Interviewer: What surface does this 86-residue minibinder cover on bacterial ribosome maturation factor RimM?

Target: MKKPLDKSSSAQVIMMKRTPDFVVPAQKIVVGKMGSTYGVRGWLRLFSSTEIASNIFDYQPWFIQRAGQWQSIELERWKHHNHDLIIKIKSVDDQGSASQLTNCEIVVDSTQLPVLSTNDYYWKDLIGCQVITTNGYQLGKIIDMMETGSNDVMVVKADLKDAFGIKERLIPYLDKQVVKRVNVDDKRVEVDWEPNF

Starting binder: DQYEVVFAMQIGMVRERLAEVMRSGIDADTKRDMQRTLEKIERLFGQYVAAPKGDTKRRAKLIRRTQLAILEFRIAYFFFKPYMAQ

Computed backbone of the complex, before any changes:
């Protein structure tokens, strides 16, 4: 399956002041649930209801209901952690704040699902692209894509004169977290990824 | 062996990054999990070094598994790096 991942400036979820406005969930679908806190700096475990657990992160924006009021929340970062998913919600920075979200169901507006999940670049369009870091380092050229159990991975062939002696890099295709910009017409992918590793 | 040289260098970098994580205020369970990932990397590298050079299929499989284990560490480090500054 090809997984396209560049179309979106709509992936912002904001920890907003709540309003008693029900515009949000005209046709709501529960896609997951906040779990227990993880650590003391605002991380949470996440239970995904999607068939592939990480697909939940493609469905934006997220909404939760607290005290009968809907509010949007902004996902900042996520990762696999053993058999769990852990997430960081923007502006939720300590265990006390995070614990207030425990057991909240995560809801999306089903009328927006095709838009939220349609960041489609075919793998064939990515092969041949140059990969550069956000500060301009040339990591190499994409020669293949791999599916792992967790993430899609770009296989990047480094330049023969790579400053670190690396021949091949595996770079996770984590939209917005690692992959910052994709321009297929210019054959360029910009990533936030360390080159010396 | 070119992969041996590169993996040895990368493991050195993983050890350096793990030391940074261990000095940070990151949660103890996270530190332990990242330490376990280094242990997996070292085990796979040891298997690669010990594998007979003529067994090209096994050596190729161990190369990819080692690369993926290093990537696992790198993803965890990437995730927690913004939160390690006190």

Designer: Binder helix 3 crosses a hydrophobic patch formed by target M146, V153, L170, P172 and W193, flanked by acidic E168 and E194. Helix 1 meets the target's K167 loop and terminal F197. All structures and outcomes here are computed predictions, not measurements.

Interviewer: Does predicted binding rise after the binder substitution L71I?

Designer: No, it falls sharply. On helix 3, leucine nestles among target V153, L170, P172 and W193, while isoleucine keeps only L170. Branching closer to the backbone probably gives it the wrong shape for this patch.

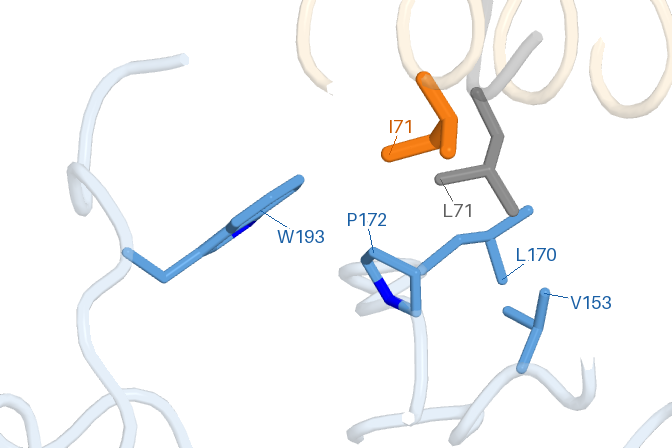
L71I beside target V153, L170, P172 and W193, with the old side chain gray, the new orange and target residues blue. Dashes in these pictures mark polar contacts in a single prediction; a bond that most other predictions lack is treated as absent in the text.

Interviewer: Is modelled binding enhanced in the L71I/F73G mutant?

Designer: No, it is greatly diminished. Isoleucine reaches target L170 and P172 but misses V153 and W193. Glycine gives up contact with target F197 and may loosen helix 3, though L71I already does great damage alone.

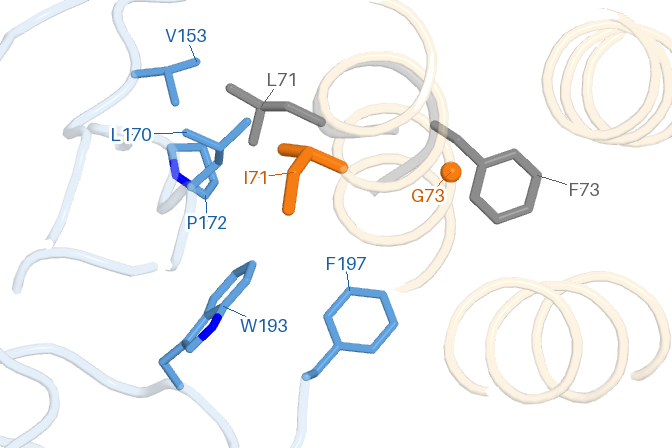
L71I/F73G with target V153, L170, P172, W193 and F197.

Interviewer: Will F78L let the binder engage more strongly?

Designer: Yes, more strongly in the prediction, and this becomes the parent sequence. Phenylalanine, late in helix 3, lies against target R77, Q177, V178, D192 and W193, whereas leucine only grazes Q177 and V178. The ring may fit awkwardly, but contacts alone don't explain the gain.

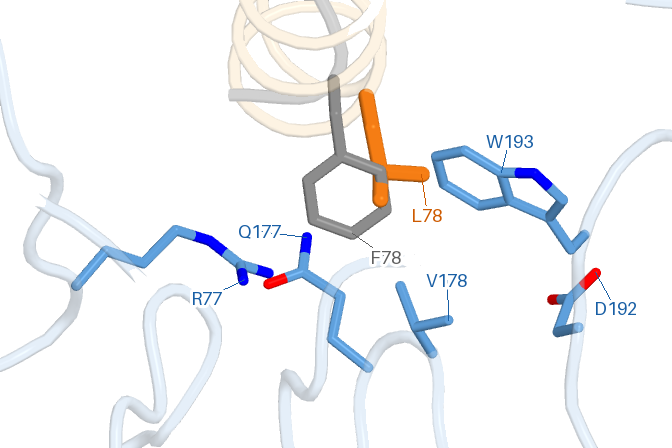
F78L with target R77, Q177, V178, D192 and W193.

Interviewer: Does binding rise after R74F/F80E/Y83F?

Designer: No, it is predicted to fall. All three sit on helix 3. Binder E80 gains a salt bridge to target R77, and F83 loses target W43. Binder F74 still rests against target W193 and F197 but cannot make arginine's hydrogen bonds to the E194 and F197 backbones, a plausible cost that isn't isolated here.

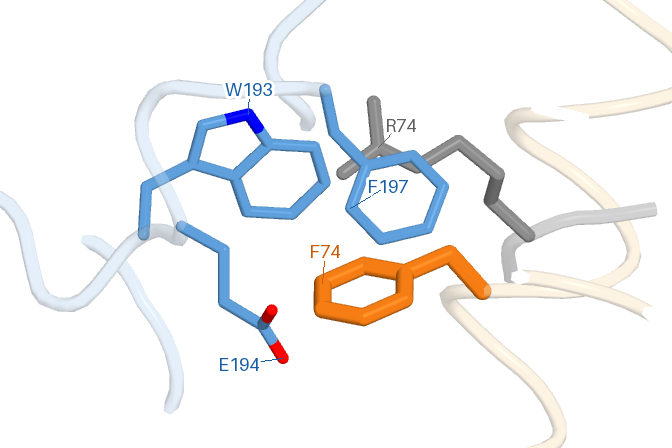
R74F with target W193, E194 and F197.

Interviewer: Is binding enhanced by D27N/L78S?

Designer: No, predicted binding is diminished. Binder loop residue 27 loses a faint contact with target G39. Serine hydrogen-bonds to target Q177, but it favors helices less than leucine and offers less nonpolar surface. Either substitution could be responsible.

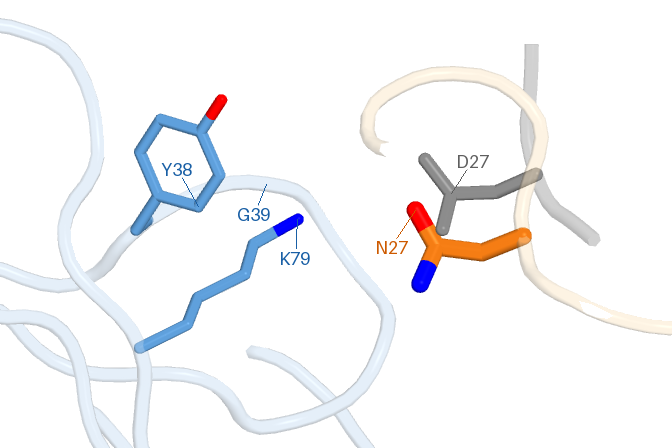
D27N with target Y38, G39 and K79.

Interviewer: Will M13E/D27H make the binder engage more strongly?

Designer: No, less strongly in the model, and the pose shifts. On helix 1, methionine lies along target N196 and F197. Glutamate keeps F197 and hydrogen-bonds to N196, but its charge may be unwelcome beside the ring. Binder H27 finds no stable partner, so the blame remains uncertain.

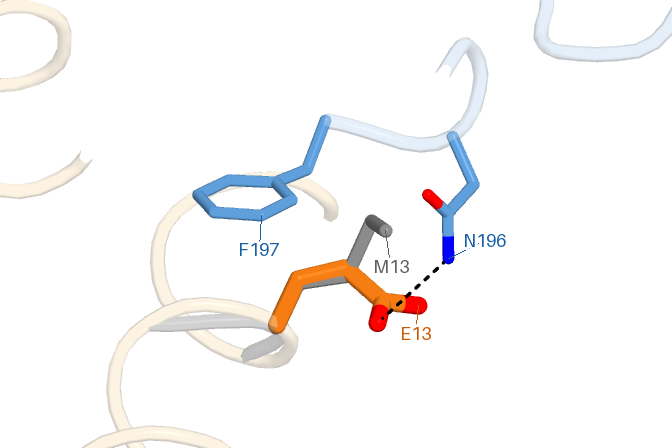
M13E with target N196 and F197, the old binder overlaid on the new pose.

Interviewer: Does predicted binding rise after Y3D/Y83E?

Designer: Yes, it rises, and both join the parent sequence. On helix 1, D3 turns a simple contact with target K167 into a salt bridge. Binder E83 trades tyrosine's contacts with target W43 and R77 for a salt bridge to R77. Complementing these positive charges probably helps, though the shares can't be separated.

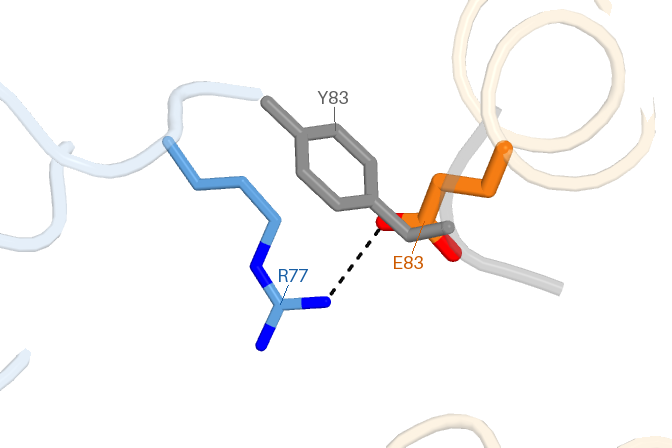
Y83E with target R77, the old binder overlaid on the new pose.

Interviewer: Is modelled binding enhanced by M9L/D33T?

Designer: No, it is essentially unaltered despite a shifted pose, so the parent sequence stays. Position 9 on helix 1 loses light contacts with target F164, I166 and N196. Position 33 on helix 2 loses target H81 and a hydrogen bond to Y38, suggesting these contribute little.

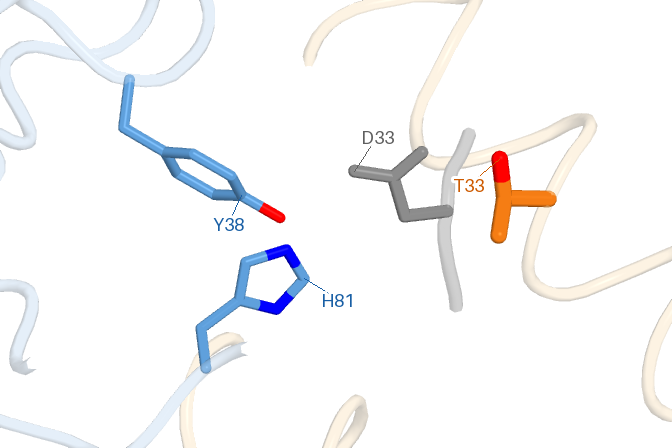
D33T with target Y38 and H81.

Interviewer: Will A28L let the binder hold on more strongly?

Designer: No, it is expected to hold about as strongly, and the substitution isn't kept. Neither side chain at this helix 2 position makes lasting contact with the target, so the extra bulk seems to go unused.

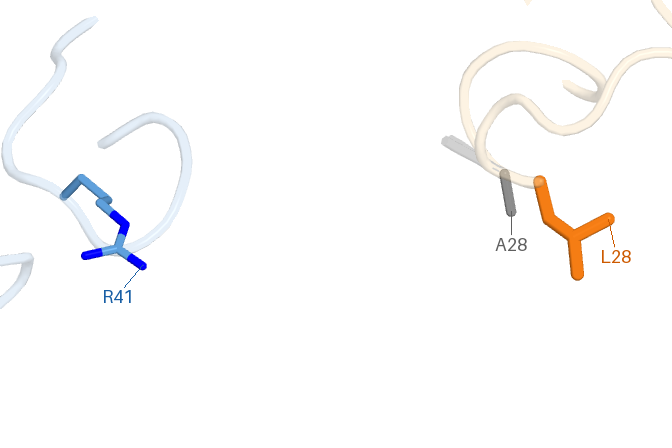
A28L with target R41.

Interviewer: Does binding rise after Q2N/R64A?

Designer: No, computed binding falls. On helix 1, asparagine preserves glutamine's contacts with target G165 and K167. On helix 3, alanine loses arginine's salt bridge to target E168 and its contact with M146, which binder L68 also leaves. That makes R64A the likelier cause.

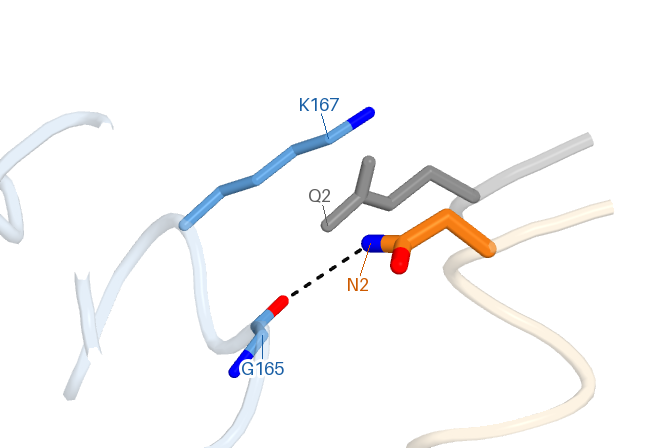
Q2N with target G165 and K167.

Interviewer: Is binding enhanced in the F79N mutant?

Designer: No, the prediction is essentially unaltered, and phenylalanine stays. Its ring, on helix 3, touches target W78, H80, L174 and Q177. Asparagine instead meets target K79 and hydrogen-bonds to Q177 and the H80 backbone, perhaps offsetting the lost packing.

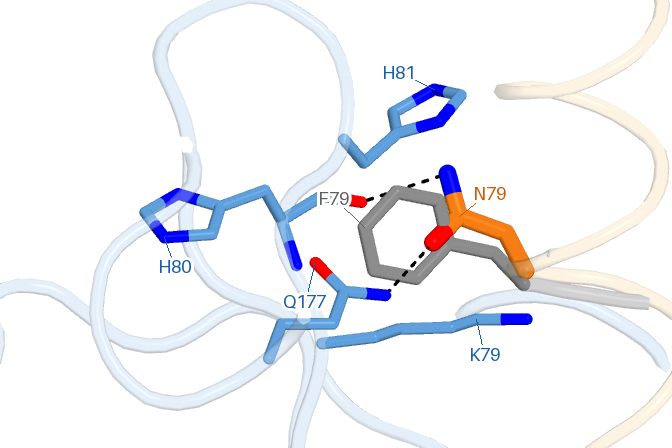
F79N with target K79, H80, H81 and Q177, the old binder overlaid on the new pose.

Interviewer: Will R17N/R64F/E72K let the binder engage more strongly?

Designer: No, less strongly as modelled, with a shift in pose. Binder R17 on helix 1 and R64 form salt bridges with target E194 and E168, and both bridges disappear, although F64 still touches target M146. On helix 3, K72 loses a marginal contact with target N82. Leaving those target acids unpaired probably hurts.

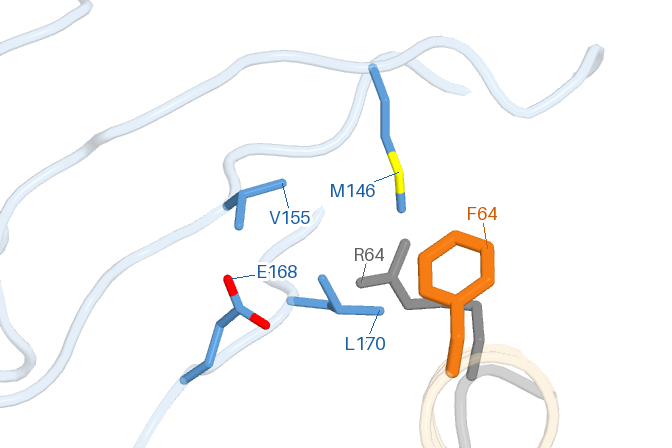
R64F with target M146, V155, E168 and L170.

Interviewer: Does predicted binding rise after M9R/D33Y/P82Q?

Designer: Yes, it rises, and all three enter the parent sequence. Where methionine merely brushes the target, arginine hydrogen-bonds to the backbones of F164 and N196. Binder Y33 loses target Y38 and H81, while Q82 on helix 3 skims target Q177. The new hydrogen bonds are an appealing explanation, but removing proline could also steady the helix.

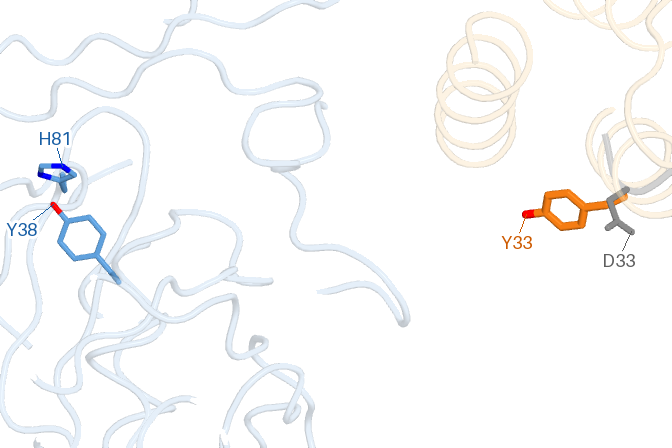
D33Y with target Y38 and H81.

Interviewer: Is binding enhanced by R74W?

Designer: No, it is predicted to be diminished. Tryptophan lies against target W193, E194 and F197 but lacks arginine's hydrogen bonds to the backbone there. As with phenylalanine at this position, aromatic surface apparently cannot replace them.

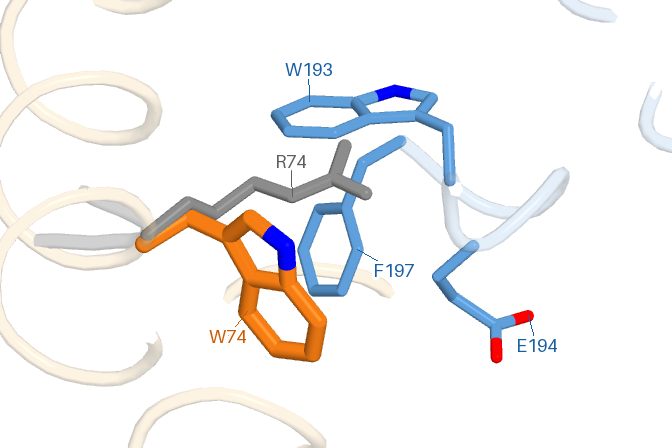
R74W with target W193, E194 and F197, the old binder overlaid on the new pose.

Interviewer: Will R17A/R74Q/Q82P make the binder engage more strongly?

Designer: No, less strongly in the prediction. Alanine loses target F197 and the salt bridge to E194. Glutamine keeps the hydrogen bond to the target's F197 backbone but not to E194, and proline loses the light touch on target Q177. Releasing E194 may matter most, though nothing isolates it.

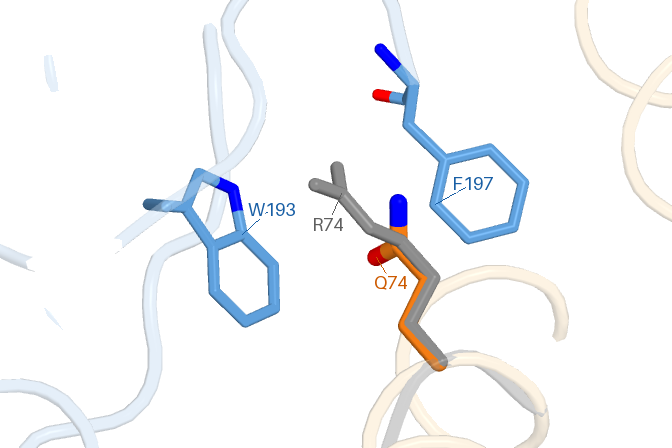
R74Q with target W193 and F197, the old binder overlaid on the new pose.

Interviewer: Does modelled binding rise after F79L?

Designer: No, it stays flat, and the parent sequence stands. Phenylalanine now contacts target L174 and Q177, while leucine only grazes Q177. Together with F79N, this suggests the ring is dispensable.

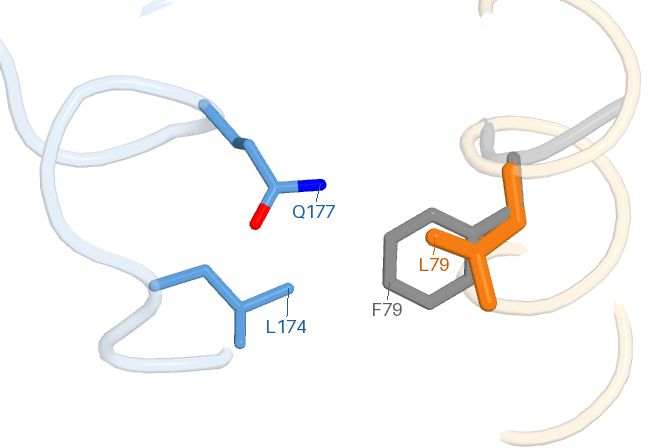
F79L with target L174 and Q177.

Interviewer: Which design is best overall?

Designer: The one carrying Y3D/M9R/D33Y/F78L/P82Q/Y83E. It is predicted to bind far better than the start, with a confidently modelled interface.

Its sequence: DQDEVVFARQIGMVRERLAEVMRSGIDADTKRYMQRTLEKIERLFGQYVAAPKGDTKRRAKLIRRTQLAILEFRIAYLFFKQEMAQ

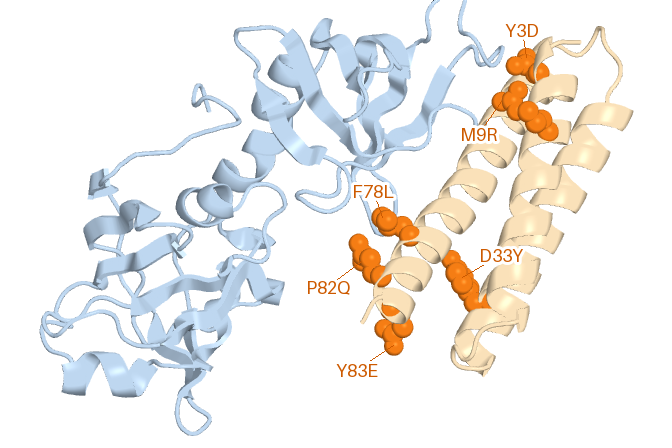
The final complex, with the target pale blue, the binder pale orange and side chains that differ from the start as orange spheres.

Interviewer: What does this target want from a binder?

Designer: The predictions favor a close-fitting hydrophobic center, with binder L68, L71 and I75 over the patch around target L170 and P172, and binder M13 and V14 against target F197. Around it they favor arginines: binder R17 and R64 for salt bridges, and R74 and possibly R9 for hydrogen bonds to the target backbone. Acids at binder positions 3 and 83 help as a pair, though only D3 retains its salt bridge in the final complex. Leucine is preferred at binder position 78, while 28, 33 and 79 appear tolerant.

The predictions argue against isoleucine at 71 and aromatic rings at 74. Less certainly, since these come with other substitutions, they also disfavor glutamate at 13, serine at 78 and removing the arginines that pair with target E168 and E194.